Biochemist: The target is a cold shock domain-containing protein from Campylobacterales, possibly just one domain of it: MTGQVIAFDNETNEGWILGKNNKKYSFHIGEWLSECKIVVGQKIYYEIEEDEARNIQVYKAIFSFRVDVCVVE

The starting binder is a nanobody: QVQLQESGGGLVQAGGSLRLSCAASGFTLSNYQVGWYRQAPGKEREFVAWITGKYGTNYADSVKGRFTISRDNAKNTVYLQMNSLKPEDTAVYYCARYDRVGGKRHYYWGQGTQVTVSS

Predicted starting complex, target first:
């Protein structure tokens, strides 16, 4: 599934994403698998378990060796 | 069996530095999300630093710019370099592994290492 980060709270290590289905899902920082910093607007792939986002990776063009879709802070 | 063993704590004067280590056993560190929490007496455990992915990091605002988390996968160890220490940094520091058990969030904790910063 694809979407973007809409919020992240450093004190709780929790954030929110908005899926392309226009639904919101929470996530814990431990589900963030990318080397990118967590920033609002970052495009992501994710999975859903127990109404939460899991295994979050930066959204990238397939078949390219790209990590350059990270949002700069 | 999952185990986390912290070391490197001690007594240091304000402005000083310490490097904490967390040796992991029973799992491969690079496959998991890990970080540091701390707890001062009479206070709740609070977030300090976290490794996301291979090299991504997140820090509590109170330590940003002073603390650096890193990982050595060959040694199965995570580190916390603490610089410009303040008395407010006095706490027991815990290494933590995040996981999900039965679809619910779960932390594995080490036993902690005491850091005391004197003025």
């Amino acid at each position: 599934m694809t979407g973007q980060v809409i919020a992240f709270d450093n004190e709780t290590n929790e954030g929110w994403i908005l899926g392309k289905n226009n639904k919101k899902y929470s996530f814990h920082i431990g589900e963030w698998l990318s080397e990118c910093k967590i920033v609002v607007g970052q495009k992501i792939y994710y999975e859903i378990e127990e109404d939460e986002a899991r295994n979050i990776q930066v959204y990238k063009a397939i078949f390219s060796f790209r990590v350059d879709v990270c949002v700069v802070e | 069996q999952v185990q986390l063993q912290e070391s490197g704590g001690g007594l240091v004067q304000a402005g000083g530095s310490l490097r904490l280590s967390c040796a992991a056993s029973g799992f491969t560190l690079s496959n998991y999300q890990v970080g540091w929490y701390r707890q001062a007496p009479g206070k709740e455990r609070e977030f300090v630093a976290w490794i996301t992915g291979k090299y991504g990091t997140n820090y509590a605002d109170s330590v940003k710019g002073r603390f650096t988390i890193s990982r050595d996968n060959a040694k199965n160890t995570v580190y916390l370099q603490m610089n410009s220490l303040k008395p407010e940094d006095t706490a027991v520091y815990y290494c933590a592994r995040y996981d999900r058990v039965g679809g619910k969030r779960h932390y594995y904790w080490g036993q902690g290492t005491q850091v005391t910063v004197s003025s």

Where is the site?

Structural biologist: It spans target strand residues including Asn13, Glu14, Ser26, His28, Glu49 and Glu52, a short helix from Ile29 to Glu31, and loops including Asn10, Glu11 and Trp32 through Cys36. Numbering is sequential along each chain, with no antibody scheme. The starting nanobody, our first baseline, has no reliable pose. All these structures and binding effects, however plausible, are predicted rather than measured.

Biochemist: What happens in the first round, with K54G in CDR2 and R105Y in CDR3?

Structural biologist: Computed binding goes down. Removing two positive charges might be unhelpful against an acidic site, but neither design is placed reliably enough to show that.

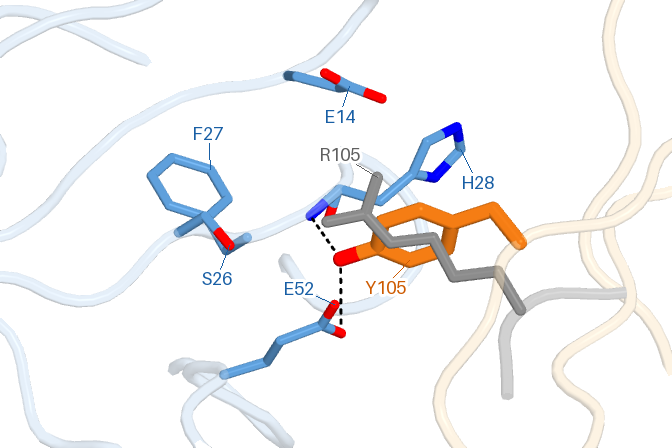
R105Y near target Glu14, Ser26, His28 and Glu52, with the old side chain gray, the new one orange and target residues blue. Each close-up shows one of several predicted models, with close polar atoms joined by dashes; the discussion ignores those that don't recur across predictions.

Biochemist: And Y55N in CDR2 together with R105Q?

Structural biologist: That also takes computed binding down. The binder trades an aromatic ring and a charge for two neutral amides, with no dependable contacts to explain the result.

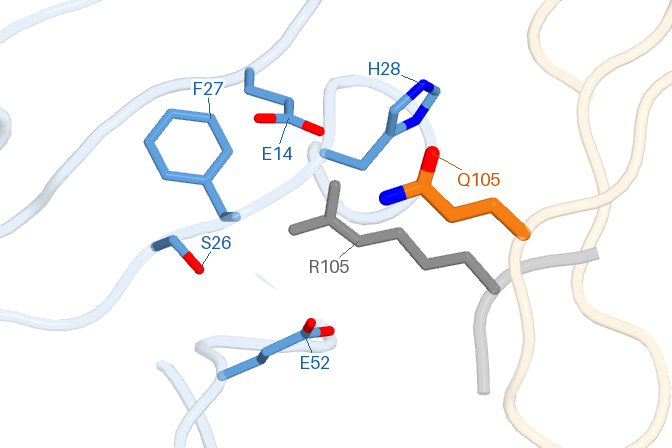
R105Q with target Glu14, Ser26, His28 and Glu52.

Biochemist: What about the CDR2 neighbors, T57D and N58V?

Structural biologist: Computed binding falls below the baseline. The pair adds a negative charge and replaces an amide with a branched hydrocarbon. The pose stays uncertain, and I can't separate their effects.

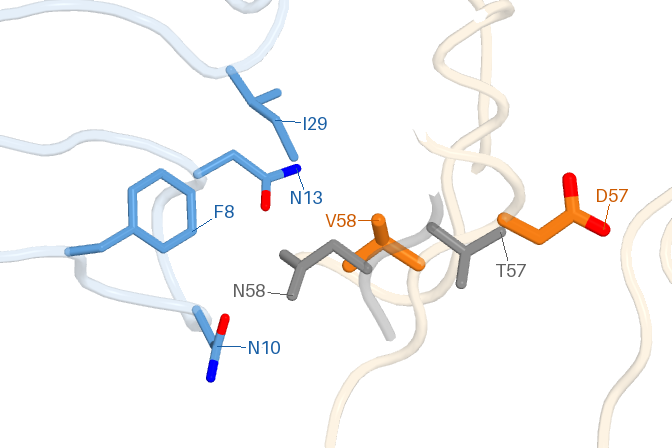
N58V and T57D with target Phe8, Asn10, Asn13 and Ile29.

Biochemist: How do W50N in CDR2 and Y107Q in CDR3 fare?

Structural biologist: They bring computed binding down. Losing two aromatic side chains may leave the binder less surface to bury, though that is an inference from chemistry alone.

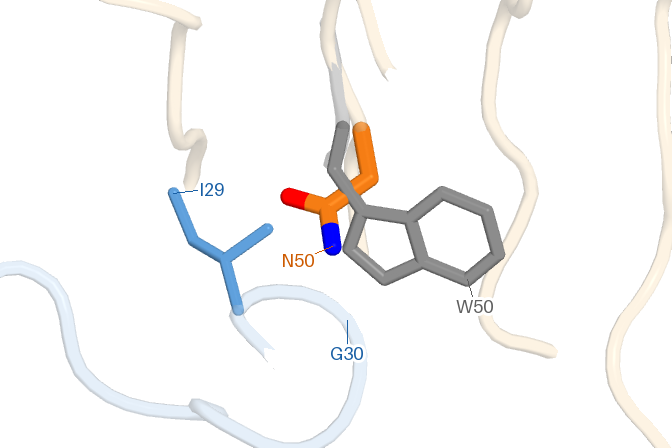
W50N near target Ile29 and Gly30, with the old binder laid onto the new pose.

Biochemist: Suppose R105Y comes with G56D in CDR2.

Structural biologist: Computed binding goes down here too. Both edits make the binder more negative, which may suit this site poorly, but there is still no trustworthy pose.

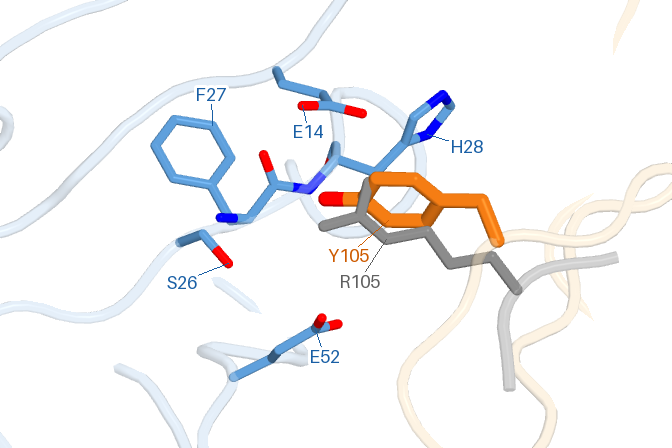
R105Y beside target Glu14, Ser26, Phe27, His28 and Glu52.

Biochemist: What does Y107W do by itself?

Structural biologist: Computed binding holds about level. The variant can be placed on the target, with binder Trp107 against target His28, but the larger ring brings no clear advantage. The baseline keeps Tyr107.

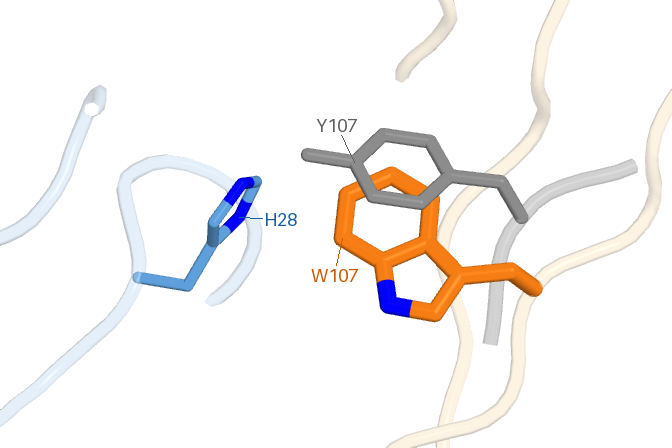
Y107W with target His28.

Biochemist: And Y98N alone, in CDR3?

Structural biologist: It sends computed binding down. This single edit suggests that a small amide can't replace binder Tyr98, although neither design offers reliable contacts to say why.

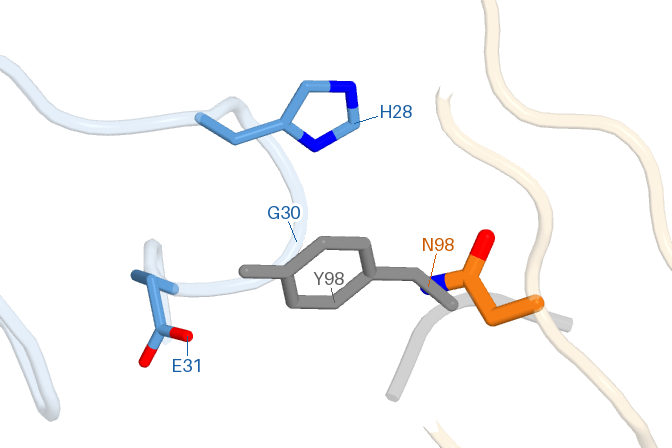
Y98N with target His28, Gly30 and Glu31.

Biochemist: What comes of pairing G56A with Y98E?

Structural biologist: Computed binding goes down, so the starting sequence remains the baseline. The binder gains a methyl group at one position and swaps a ring for an acid at the other. With the pose unresolved, either could be responsible.

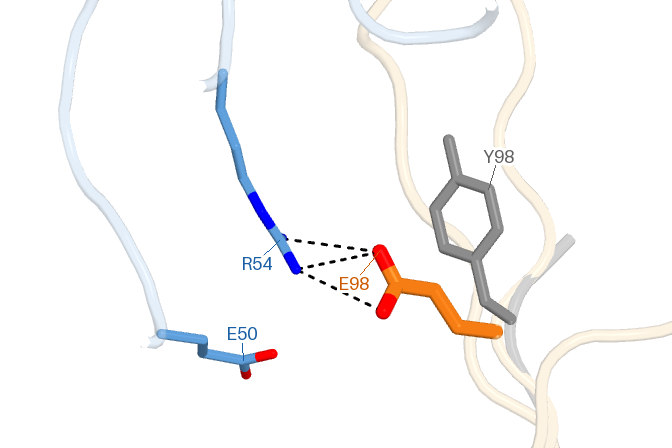
Y98E near target Glu50 and Arg54, with the old binder laid onto the new pose.

Biochemist: How about Q33T in CDR1 with K54Y?

Structural biologist: Computed binding goes up sharply, and a well-defined pose appears. Binder Thr33 rests against Gly30 in the target's helix, while binder Tyr54 lies against Leu33 and Ser34 in the following target loop. Glycine has no side chain, so a short threonine may allow a close approach, and tyrosine offers leucine a broad nonpolar face. This round alone can't divide the credit. Both edits enter the baseline.

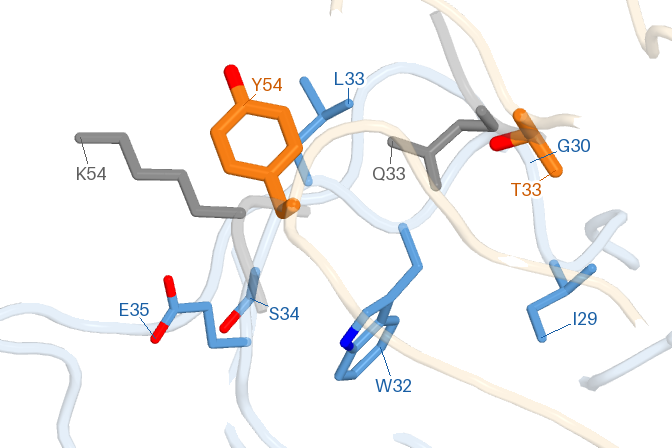
Q33T and K54Y with target Ile29, Gly30, Trp32, Leu33, Ser34 and Glu35.

Biochemist: From that baseline, what do the reversal T33Q and Y98D do?

Structural biologist: They drive computed binding far down, and the pose becomes uncertain again. In the baseline, binder Thr33 meets target Gly30, while binder Tyr98 lies against target His28, Gly30 and Glu31 and hydrogen-bonds to that glutamate. Aspartate could repel the glutamate, and glutamine could crowd the helix. Either or both may matter.

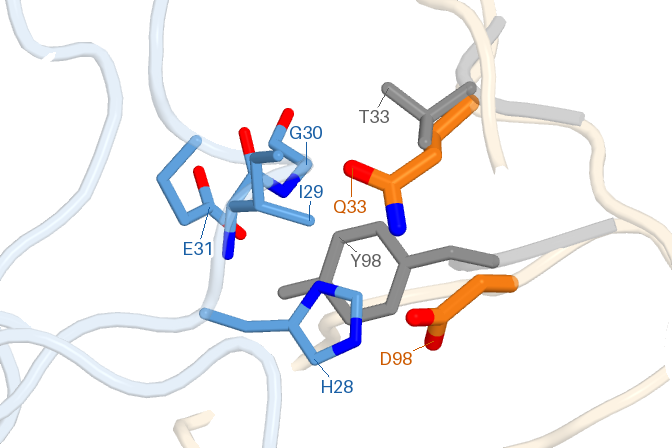
Y98D and T33Q with target His28 through Glu31, the variant laid onto the earlier design's pose.

Biochemist: And the other reversal, Y54K, on its own?

Structural biologist: Computed binding goes down. Where binder Tyr54 sits against target Leu33 and Ser34, lysine only grazes Leu33 and Glu35. A new contact between binder Tyr55 and target Trp32 doesn't make up the difference, so the ring at 54 seems more useful than a positive charge. This variant also differs from the start only by Q33T and still has a defined pose, suggesting that threonine is enough to settle it. Both Thr33 and Tyr54 stay in the baseline.

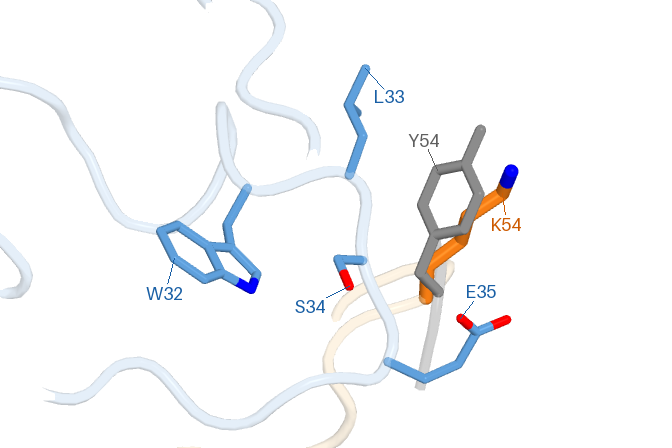
Y54K with target Trp32, Leu33, Ser34 and Glu35.

Biochemist: What is the effect of G56V?

Structural biologist: Computed binding goes up by a large margin. Binder Gly56 has no steady contact, whereas valine sits against target Glu35, plausibly using the nonpolar part of that residue. Its branched side chain may also stiffen CDR2. Elsewhere, binder Tyr107 gains contact with target His28, and binder Asn58 loses contact with target Ile29, so the interface adjusts beyond the edit itself. Val56 joins the baseline.

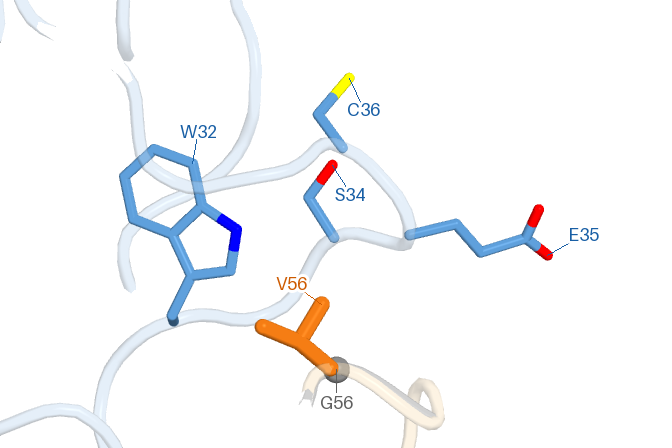
G56V with target Trp32, Ser34, Glu35 and Cys36.

Biochemist: With that in place, how do N58Y and R105A compare?

Structural biologist: Computed binding drops steeply. Binder Asn58 hydrogen-bonds to target Asn13 and the backbone of Asn10; tyrosine exchanges those bonds for contact with target Phe8, Ile29 and Ile38. Binder Arg105 forms salt bridges with target Glu14 and Glu52, hydrogen-bonds to Ser26 and leans on His28; alanine merely brushes that histidine.

The effects spread. Binder Trp50, Thr52 and Asp61 lose contacts with target His28, Ile29 and Asn10, respectively, while binder Val56 and Thr57 pick up target Lys37, and binder Arg100 meets target Glu31. The new contacts apparently can't replace the polar network, though neither edit is isolated.

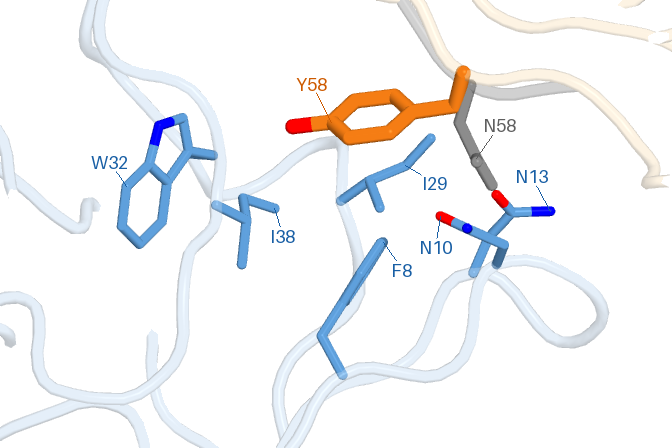
N58Y with target Phe8, Asn10, Asn13, Ile29, Trp32 and Ile38.

Biochemist: What about Y98H?

Structural biologist: Computed binding goes a long way down, and the binder no longer has a reliable pose. Histidine is aromatic, but it is shorter and more polar than tyrosine. It probably can't both cover target His28 and Gly30 and reach Glu31 for the hydrogen bond. A need for that size and reach would also fit the earlier asparagine, glutamate and aspartate variants.

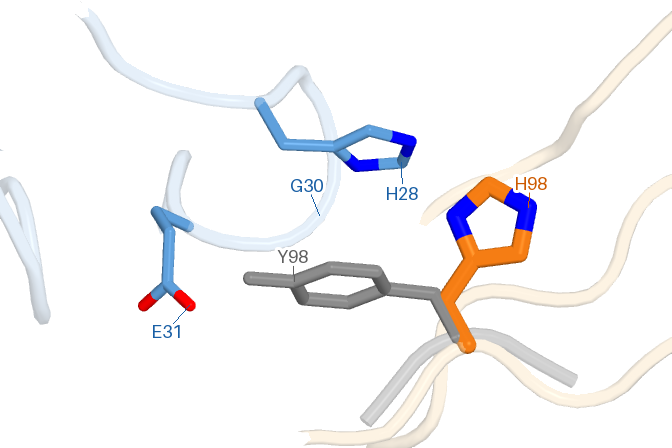
Y98H with target His28, Gly30 and Glu31, the variant laid onto the earlier design's pose.

Biochemist: And two methionines in CDR2, T52M and V56M?

Structural biologist: Together they pull computed binding down heavily. Binder Met52 touches target Ile29, as threonine does, but Met56 contacts target Trp32 and Ile38 in place of valine's partner, Glu35. Binder Tyr54 loses target Leu33 and Ser34, binder Asn58 shifts its packing from target Asn10 to Ile29, and binder Arg105 adds packing against target Glu14. The longer side chains may displace CDR2, but I can't assign that to one of them.

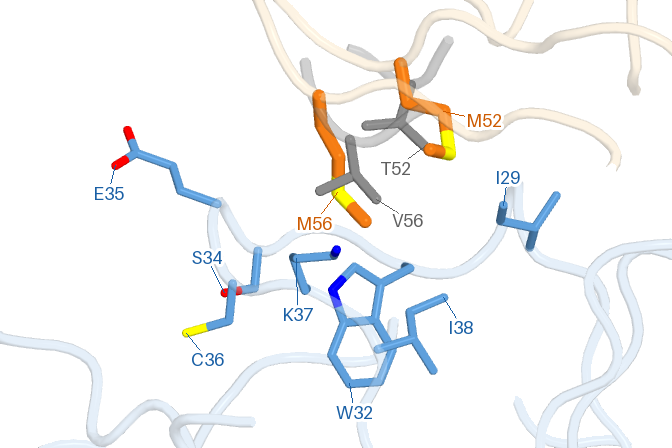
V56M and T52M with target Ile29, Trp32 and Ser34 through Ile38.

Biochemist: What happens with V56N and R105H?

Structural biologist: Computed binding goes down. Binder Asn56 leaves target Glu35, lying against Trp32 and hydrogen-bonding to the backbone of Cys36. Binder His105 touches target Glu14 and His28 but lacks arginine's salt bridges and its bond to Ser26. Binder Arg100 also loses its salt bridge to target Glu52 while gaining contact with Glu31. Poorer charge pairing by the short, mostly neutral histidine is a plausible cause, though V56N may contribute.

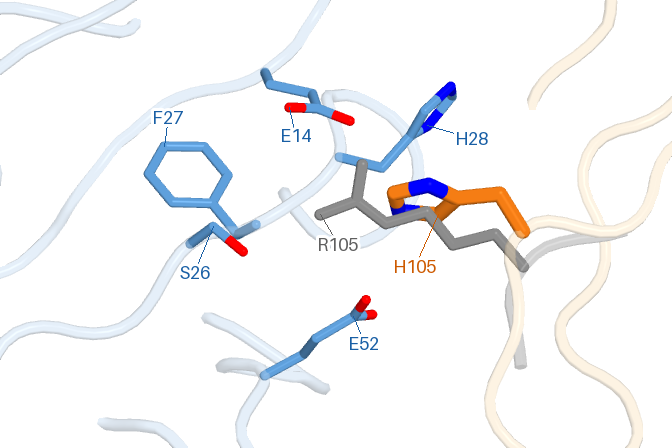
R105H with target Glu14, Ser26, His28 and Glu52.

Biochemist: Which design comes out best overall?

Structural biologist: The one carrying Q33T, K54Y and G56V, with a confidently predicted interface and computed binding far above the start: QVQLQESGGGLVQAGGSLRLSCAASGFTLSNYTVGWYRQAPGKEREFVAWITGYYVTNYADSVKGRFTISRDNAKNTVYLQMNSLKPEDTAVYYCARYDRVGGKRHYYWGQGTQVTVSS

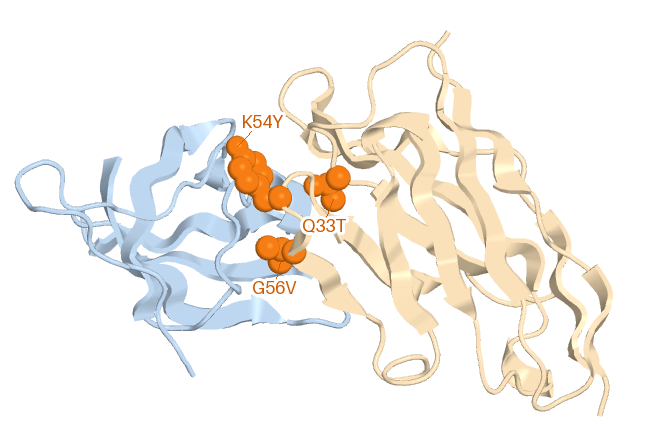
The whole final complex, with the target pale blue, the binder pale orange and the side chains changed by Q33T, K54Y and G56V as orange spheres.

Biochemist: So what does this target want from a binder?

Structural biologist: The predictions favor a close fit along the target's helix and the following loop. On the binder, that means a short threonine at 33 against target Gly30, an aromatic ring at 54 against target Leu33 and Ser34, a compact valine at 56 against target Glu35, and a tyrosine at 98 that reaches target Glu31. Single-residue comparisons support those choices.

Around them, the modelled interface uses aromatic binder residues, Trp50 and Tyr107 on target His28 and framework Phe47 on target Asn13. Binder Asn58, Asp61 and the backbone of Tyr59 hydrogen-bond to target Asn10. Long, positive side chains meet the acidic strands, with binder Arg100 pairing with target Glu49 and Glu52, and binder Arg105 with target Glu14 and Glu52.

The predictions argue against shrinking binder Tyr98 or returning to lysine at 54 or glycine at 56. More tentatively, since these edits come only in pairs, they disfavor removing the charge at 105, replacing the amide at 58, or putting long side chains at both 52 and 56.